The target is a RelE/ParE family toxin of a type II toxin-antitoxin system from Actinomycetes, possibly a single domain of it.

Target sequence: MSDQSYRIEVSGSAMRALSRLPEKMADAVLRFLDGPLTENPMRVTKPLGAELDSMRSGYVGIAYRVLVRIDEDKRVVQVMRIAHRADAYRPF

Starting nanobody: QVQLVESGGGSVQAGGSLRLSCVASGDFDSIEMVGWFRQAPGKEREGVAALMKYGGIRYYADSVKGRFTVSLDNAKNTVYLQMNSLKPEDTALYYCAATENWRDWDADDGGNNYWGQGTQVTVSA

Co-folded model of the target and the binder:
């Protein structure tokens, strides 16, 4: 029996960012988190390099990015940042 | 409109485990976010763990991440907090909370949350 779903955990800063988005954009991010990201996080995210090499980036529309870490052993996706693409890749 | 009743608190030695339960009654279908806060003596109340019913998305405070797990049994309208690897610093009065609008979830004031009466957790060295 394969249950391939991942659990989604959101950091405090990412939760605050999400709560400040316009309603339609917040809904779009939530649908991404609840759907594609739970089903196959590796397929719907791209690896990052340099200071962010432990992380991956998911795209929500043209303008927004969701930065994550994936724990394959525990099958957990940690959402570390939700931000506009202009600011998303700054160091932590 | 929603009543919350916690149970499962108690005393345990460091390294031990406890499972808190919170039974919700009333209009639980209207609740979007549910979870746990705690308040230690002399400190402000802080959010511990929460679950957004939309998608089952979860939040954990940094101090408990990896040790605590929040979960929901929709059939029983019961929210759980599994607490493992307990430390003396986890000693506090633990409150179940719920809010109708997830955007109103606020660890500082919790103004739009429904609250239980709290259950004491004491962890001895």
């Amino acid at each position: 029996m394969s249950d391939q779903s991942y659990r989604i955990e959101v950091s405090g800063s990412a939760m605050r960012a999400l709560s400040r988005l316009p309603e339609k954009m917040a809904d779009a991010v939530l649908r991404f988190l609840d759907g594609p990201l739970t089903e196959n996080p590796m397929r719907v995210t791209k690896p990052l390099g340099a200071e962010l090499d432990s992380m991956r980036s998911g795209y929500v529309g043209i303008a927004y990015r969701v930065l994550v870490r994936i724990d394959e052993d525990k099958r957990v996706v940690q959402v570390m940042r939700i931000a506009h693409r202009a600011d998303a890749y700054r160091p932590f | 409109q929603v009543q919350l009743v916690e149970s499962g608190g108690g005393s345990v030695q460091a390294g031990g485990s406890l499972r808190l339960s919170c039974v919700a009654s009333g209009d639980f279908d209207s609740i979007e976010m549910v979870g746990w806060f705690r308040q230690a003596p002399g400190k402000e109340r802080e959010g511990v763990a929460a679950l957004m019913k939309y998608g089952g998305i979860r939040y954990y405070a940094d101090s408990v991440k990896g040790r605590f797990t929040v979960s929901l049994d929709n059939a029983k309208n019961t929210v759980y907090l599994q607490m493992n690897s307990l430390k003396p610093e986890d000693t506090a009065l633990y409150y179940c909370a719920a809010t109708e609008n997830w955007r109103d979830w606020d660890a500082d004031d919790g103004g739009n949350n429904y609250w239980g009466q709290g259950t004491q957790v004491t962890v001895s060295a």

Numbering runs sequentially along each chain rather than by an antibody scheme. The site spans a target strand (R7 to V10) and neighbouring helices bearing M15, S19, D27, L30, L33 and D34. The binder's CDR2 lies along the strand, while its CDR3 meets the helices.

All structures and effects here are computational predictions, and real binding may differ. Each step makes substitutions in the parent sequence, meaning the best design so far.

## Step 1

Q: Are Y59->L and R103->N predicted to weaken or strengthen the binder's grip?

A: Weaken it greatly. Binder position 59 trades target S11 and G12 for M15. The short N103 touches target S19 but lacks arginine's hydrogen bonds to the S19 and L21 backbone. Either change could be responsible.

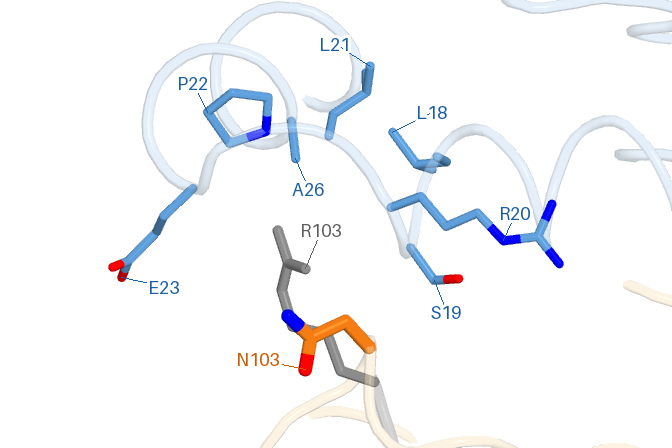
R103->N near target S19 and L21, with the old side chain gray, the new one orange and target residues blue. Only one of the repeated predictions is pictured each time, with dashes for its possible hydrogen bonds; the description keeps to bonds found in a majority of the models.

## Step 2

Q: Is the variant with G55->Y, I57->W and R58->Q a poorer predicted binder than the parent sequence?

A: Yes, poorer. Binder Y55 rests against target L30 and D34, W57 adds L18 and L30, and Q58 hydrogen-bonds to R7. However, binder M52 loses target L30, so the bulky rings may displace existing packing.

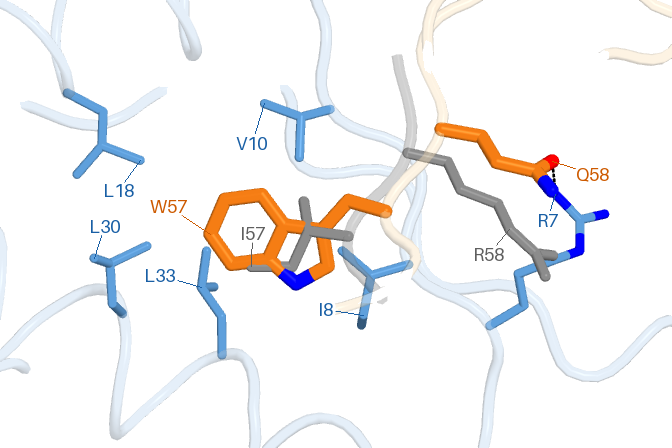
I57->W and R58->Q with target R7, I8, V10, L18, L30 and L33.

## Step 3

Q: Is the predicted effect of Y59->G on affinity enhancing, neutral or detrimental?

A: Detrimental. The binder's tyrosine covers target S11 and G12, whereas glycine only grazes V10. The ring probably supplies useful surface where the target's own side chains are small.

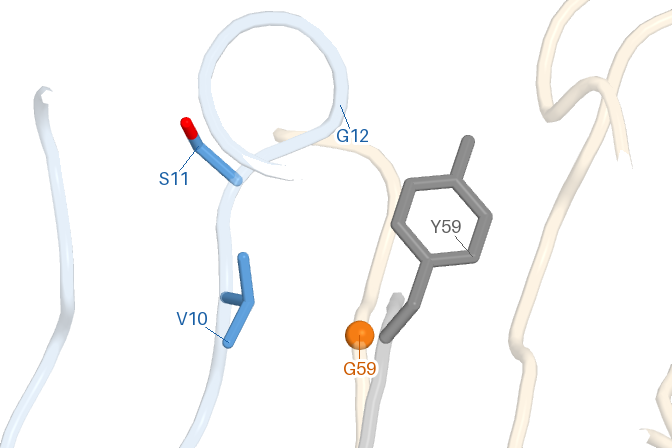
Y59->G beside target V10, S11 and G12.

## Step 4

Q: Does the variant with I57->V, R58->E and R103->T outperform the parent sequence in predicted binding?

A: No, it underperforms. Binder E58 forms a salt bridge with target R7 but sits near the like-charged E9. The smaller V57 loses target I8 and L33, and T103 makes no lasting contact. These costs apparently outweigh the new charge pair.

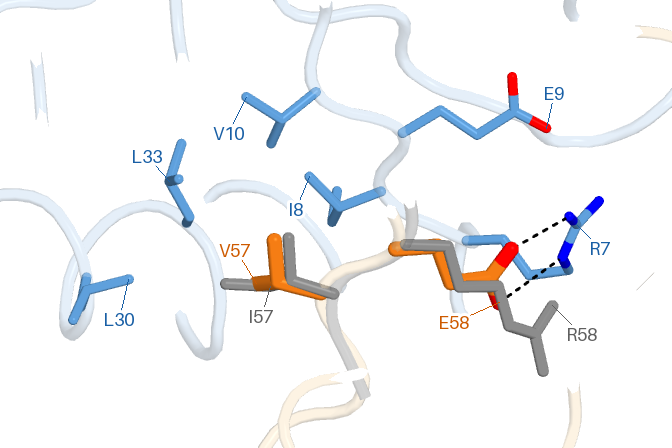
R58->E and I57->V with target R7, I8, E9, V10 and L33.

## Step 5

Q: If we introduce R58->I and R103->W, should we expect the binder to improve?

A: No, expect a steep decline. The variant cannot be placed reliably on the target, so its contacts offer no explanation. In the parent sequence, R58 lies along the target strand and R103 bonds to the target backbone.

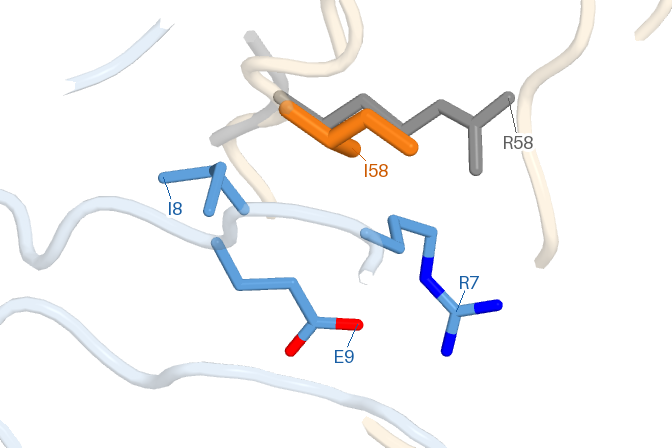
R58->I beside target R7, I8 and E9.

## Step 6

Q: Do Y54->D, G55->Y and R103->Y weaken or strengthen the modelled grip?

A: Neither, it is essentially unchanged. Binder position 54 stays clear of the target. Y103 touches target S19 without arginine's backbone bonds, while Y55 hydrogen-bonds to target D27 and meets L30 and D34. Gains and losses may cancel.

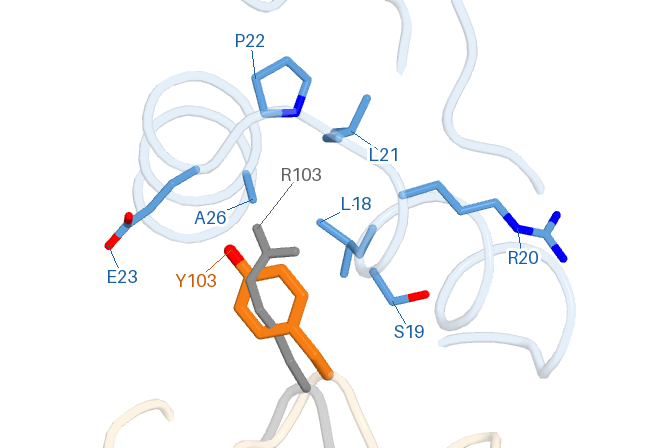
R103->Y near target S19, L21 and E23.

## Step 7

Q: Is the variant with Y54->I and W102->L a poorer predicted binder?

A: No, an equivalent one. Binder I54 just brushes target D34. L102 keeps target L30 but gives up M15, L18, S19 and A26, and binder R103 loses its bond to S19. The contacts do not explain why this costs so little.

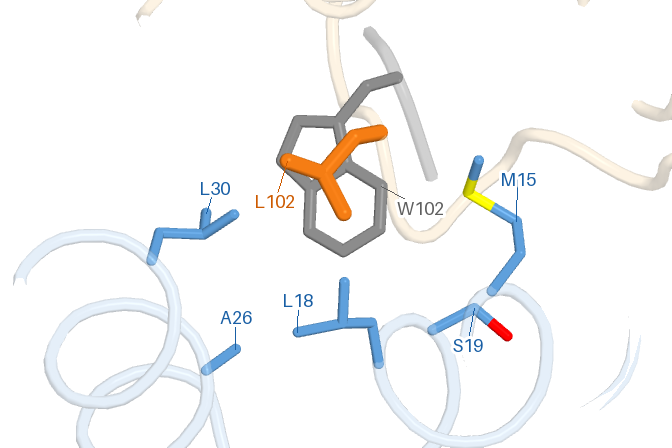
W102->L with target M15, L18, S19, A26 and L30.

## Step 8

Q: How would you classify the predicted effect of Y54->L, G55->D and Y59->R on affinity?

A: Strongly detrimental. No dependable binding arrangement emerges. Possibly binder D55 repels the nearby target D34, or R59 poorly replaces the ring over target S11 and G12.

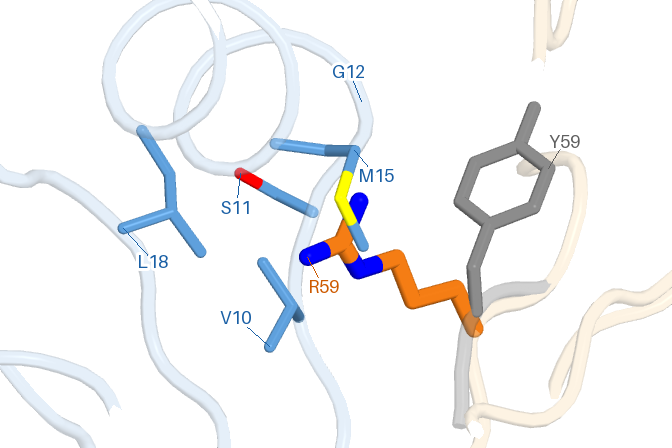
Y59->R near target S11, G12 and M15, with the variant laid onto the earlier design's pose.

## Step 9

Q: Is the variant with I57->R and R103->K predicted to outperform the parent sequence?

A: No, it falls far short, and its placement is uncertain. Binder I57 normally sits among the hydrophobic target residues I8, V10 and L33, where a charge would plausibly be costly. K103, with fewer hydrogen-bond donors than arginine, may also contribute.

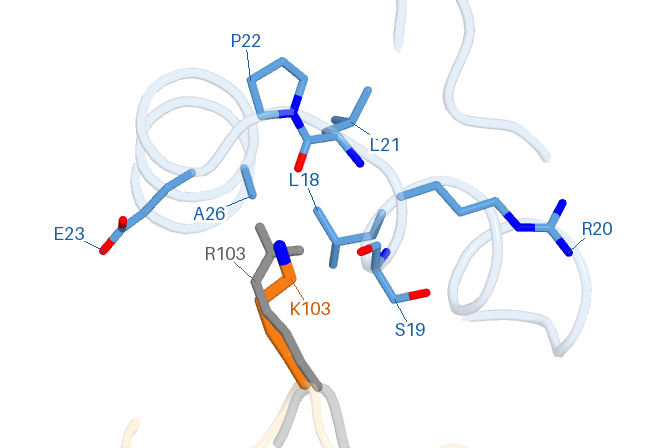
R103->K near target S19 and L21, with the variant laid onto the earlier design's pose.

## Step 10

Q: Should we expect improvement from I57->V, R58->E and Y59->G?

A: No, expect a large decline, with no trustworthy complex to inspect. Y59->G is already unfavorable alone, and shrinking binder I57 probably strips further packing from the target strand.

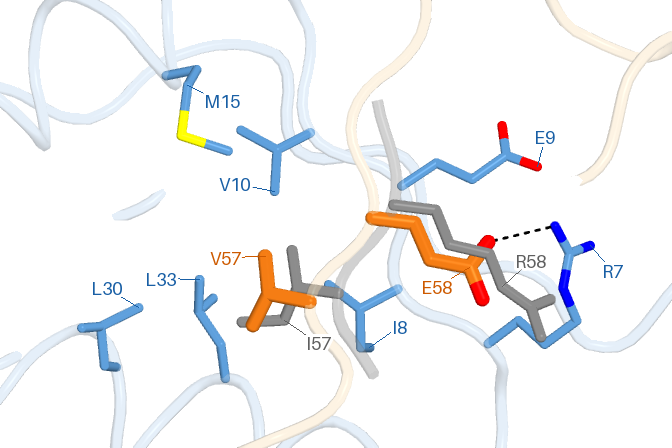
R58->E and I57->V with target R7, I8, E9 and V10.

## Step 11

Q: Does M52->E weaken or strengthen the predicted grip?

A: It weakens it severely, leaving the binder's position unresolved. Binder M52 lies against target M15 and L30, so glutamate likely puts an unpartnered charge on a greasy surface.

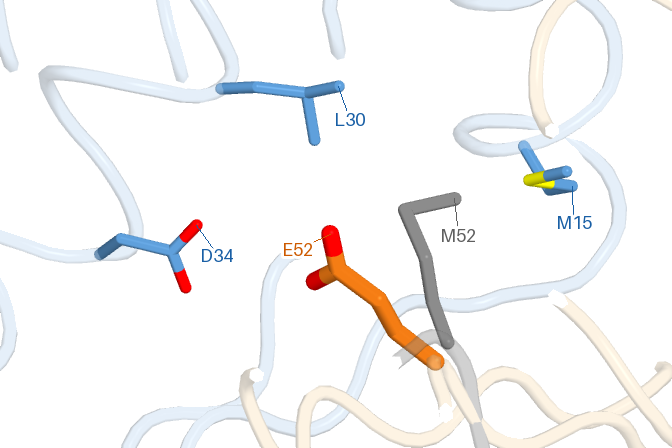
M52->E near target M15, L30 and D34.

## Step 12

Q: Is the G56->N variant a poorer predicted binder than the parent sequence?

A: No, a better one, and it becomes the parent sequence. The binder's glycine only skims target I8. N56 makes a backbone-to-backbone hydrogen bond with I8, bonds through its backbone to target D34, and hydrogen-bonds to T38, probably tying CDR2 to both strand and helix. Binder I57 exchanges target V10 for D34, and binder K65 reaches target Q78.

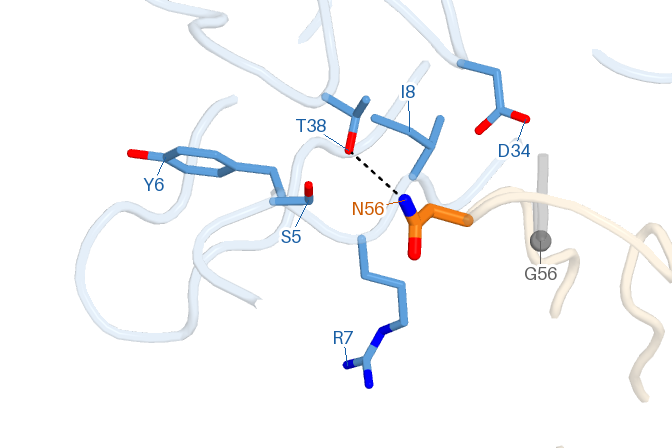
G56->N with target I8, D34 and T38.

## Step 13

Q: Is G55->S enhancing, neutral or detrimental for computed affinity?

A: Neutral, so it is not kept. Binder S55 leans on target D34 more than glycine does, while binder K65 loses target Q78. Added contact here seems insufficient by itself.

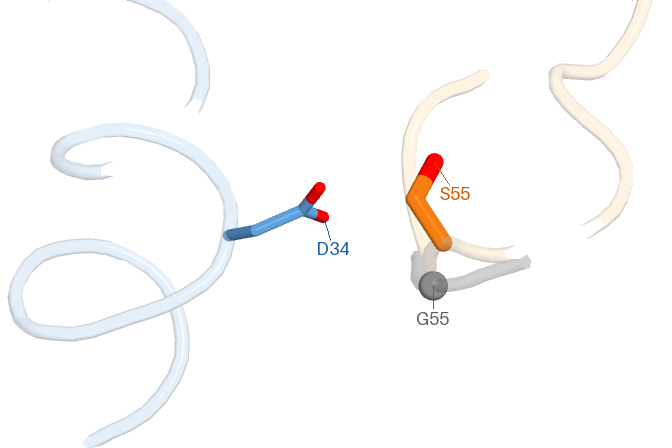
G55->S beside target D34.

## Step 14

Q: Does the variant with G55->T, N56->K and R58->V outperform the parent sequence in predicted binding?

A: Yes, and all three substitutions carry forward. Binder T55 rests on target D34, which binder I57 releases. K56 keeps the backbone's bonds to target I8 and D34, and touches T38 without hydrogen-bonding. V58 preserves backbone pairing with target I8 and V10 and contacts R7 and E9. Valine suits strands and removes a positive charge beside target R7, but its own contribution is not isolated.

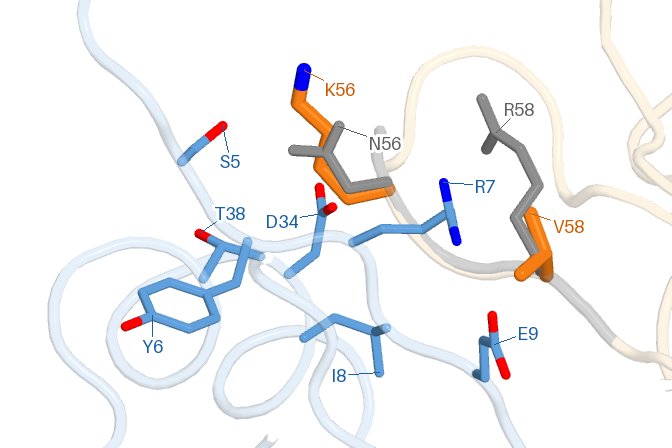
N56->K and R58->V with target R7, I8, E9, D34 and T38.

## Step 15

Q: If we introduce K56->W, I57->Y and R103->Y, is improvement expected?

A: No, expect a sharp decline and no credible docking. Y103 is tolerated in step 6, which casts suspicion on the adjacent rings at binder positions 56 and 57. They may crowd the space around target I8, L33 and D34.

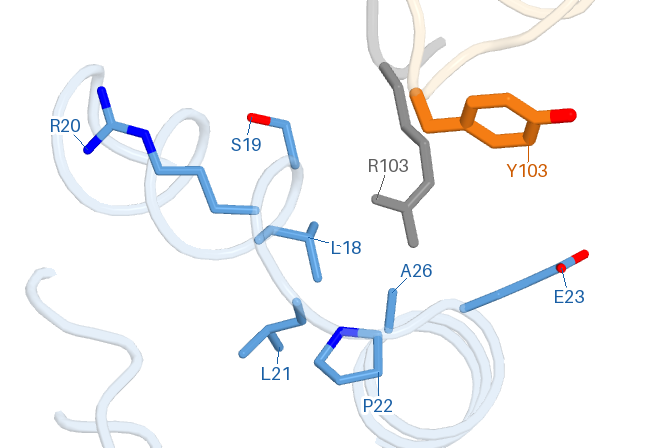
R103->Y near target S19 and L21, with the variant laid onto the earlier design's pose.

## Step 16

Q: Are M52->I, T55->V and V58->L predicted to weaken or strengthen the grip?

A: Neither, so the parent sequence stays. Binder I52 only grazes target M15 and L30, V55 keeps D34, and L58 keeps the strand pairing but loses R7. Binder K56 loses its I8 bond and T38 contact. Perhaps compensating, binder I57 regains target V10 and binder D106 forms a salt bridge with target R16.

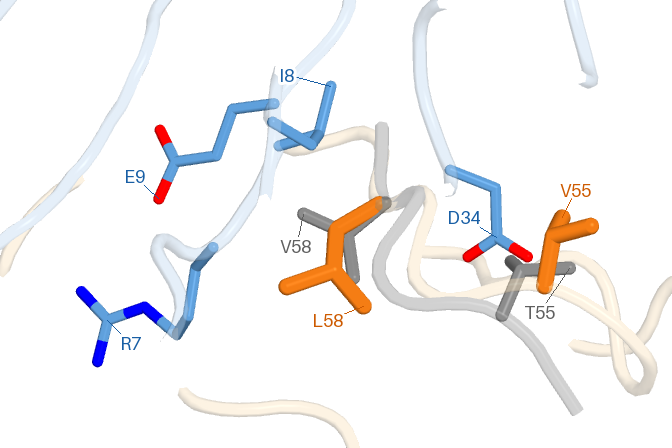
V58->L and T55->V with target R7, I8, E9 and D34.

## Step 17

Q: Is the variant with K56->N and W102->Y a poorer predicted binder?

A: No, a better one, and both substitutions are kept. Binder N56 restores the hydrogen bond to target T38. Y102 covers less of the helices than tryptophan, but keeps target L30 and hydrogen-bonds to the side chain and backbone of D27. Binder R103 adds a backbone bond with target L18 and contact with E23, while binder I57 gains target V10. The new polar contacts plausibly help, though neither substitution can take sole credit.

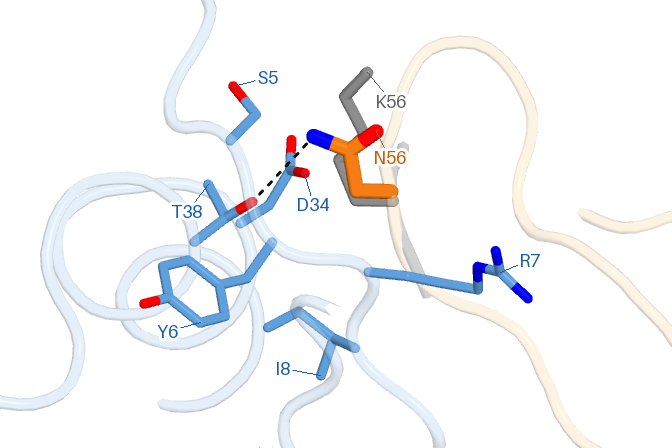
K56->N with target I8, D34 and T38.

## Step 18

Q: How would you classify the predicted effect of Y54->D and I57->M on affinity?

A: Detrimental. Binder D54, like tyrosine, hardly reaches target D34, and M57 swaps target V10 for L30. Binder R103 and W105 lose target E23 and M15, respectively. Since D54 is tolerated in step 6, flexible methionine fitting less well than branched isoleucine is the likelier cause.

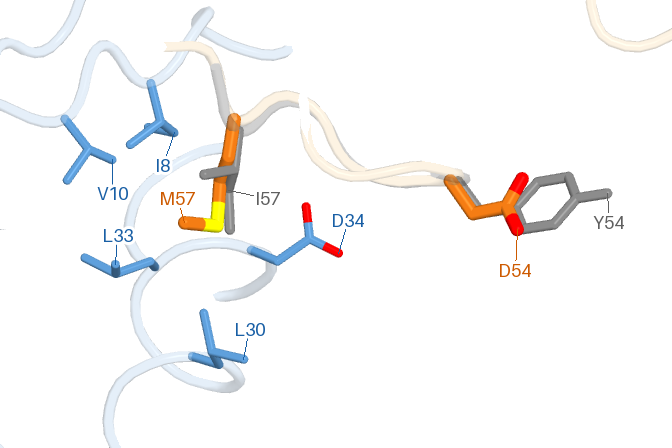
I57->M and Y54->D with target I8, V10, L30, L33 and D34.

## What the target wants

The best design comes from step 17 and carries G55->T, G56->N, R58->V and W102->Y. It is predicted to bind far better than the start, with a confidently modelled interface.

Final sequence: QVQLVESGGGSVQAGGSLRLSCVASGDFDSIEMVGWFRQAPGKEREGVAALMKYTNIVYYADSVKGRFTVSLDNAKNTVYLQMNSLKPEDTALYYCAATENYRDWDADDGGNNYWGQGTQVTVSA

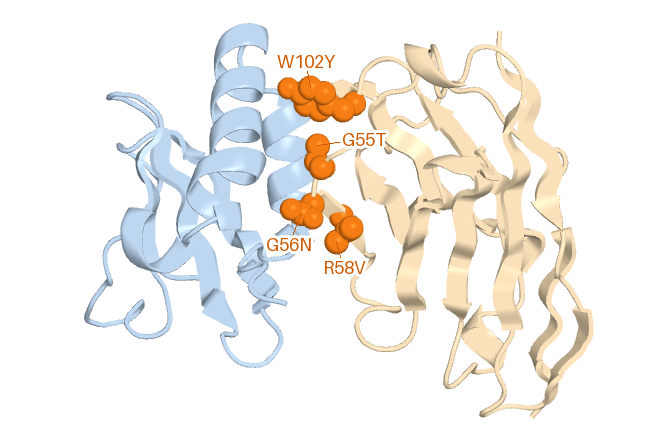
The final complex, with the target pale blue, the binder pale orange and side chains that differ from the start as orange spheres.

The predictions favor a CDR2 that pairs its backbone with target I8 and V10. At binder position 56 they favor asparagine, which also links to target D34 and T38. At 57 they favor isoleucine against target I8, V10 and L33, and at 58 a compact, uncharged residue such as valine between target R7 and E9. Binder position 52 suits a hydrophobic side chain near target L30, and 59 a tyrosine over target S11, G12 and M15. Positions 54 and 55 appear more permissive.

In CDR3, the predictions favor Y102 bonding to target D27 and R103 reaching the target backbone at L18, S19 and L21, although both positions tolerate replacement in some combinations.

They disfavor a negative charge at binder position 52 and removal of the ring at 59. Every variant that replaces I57, whether with a smaller, larger, more flexible or charged residue, also fares worse, though always alongside other substitutions.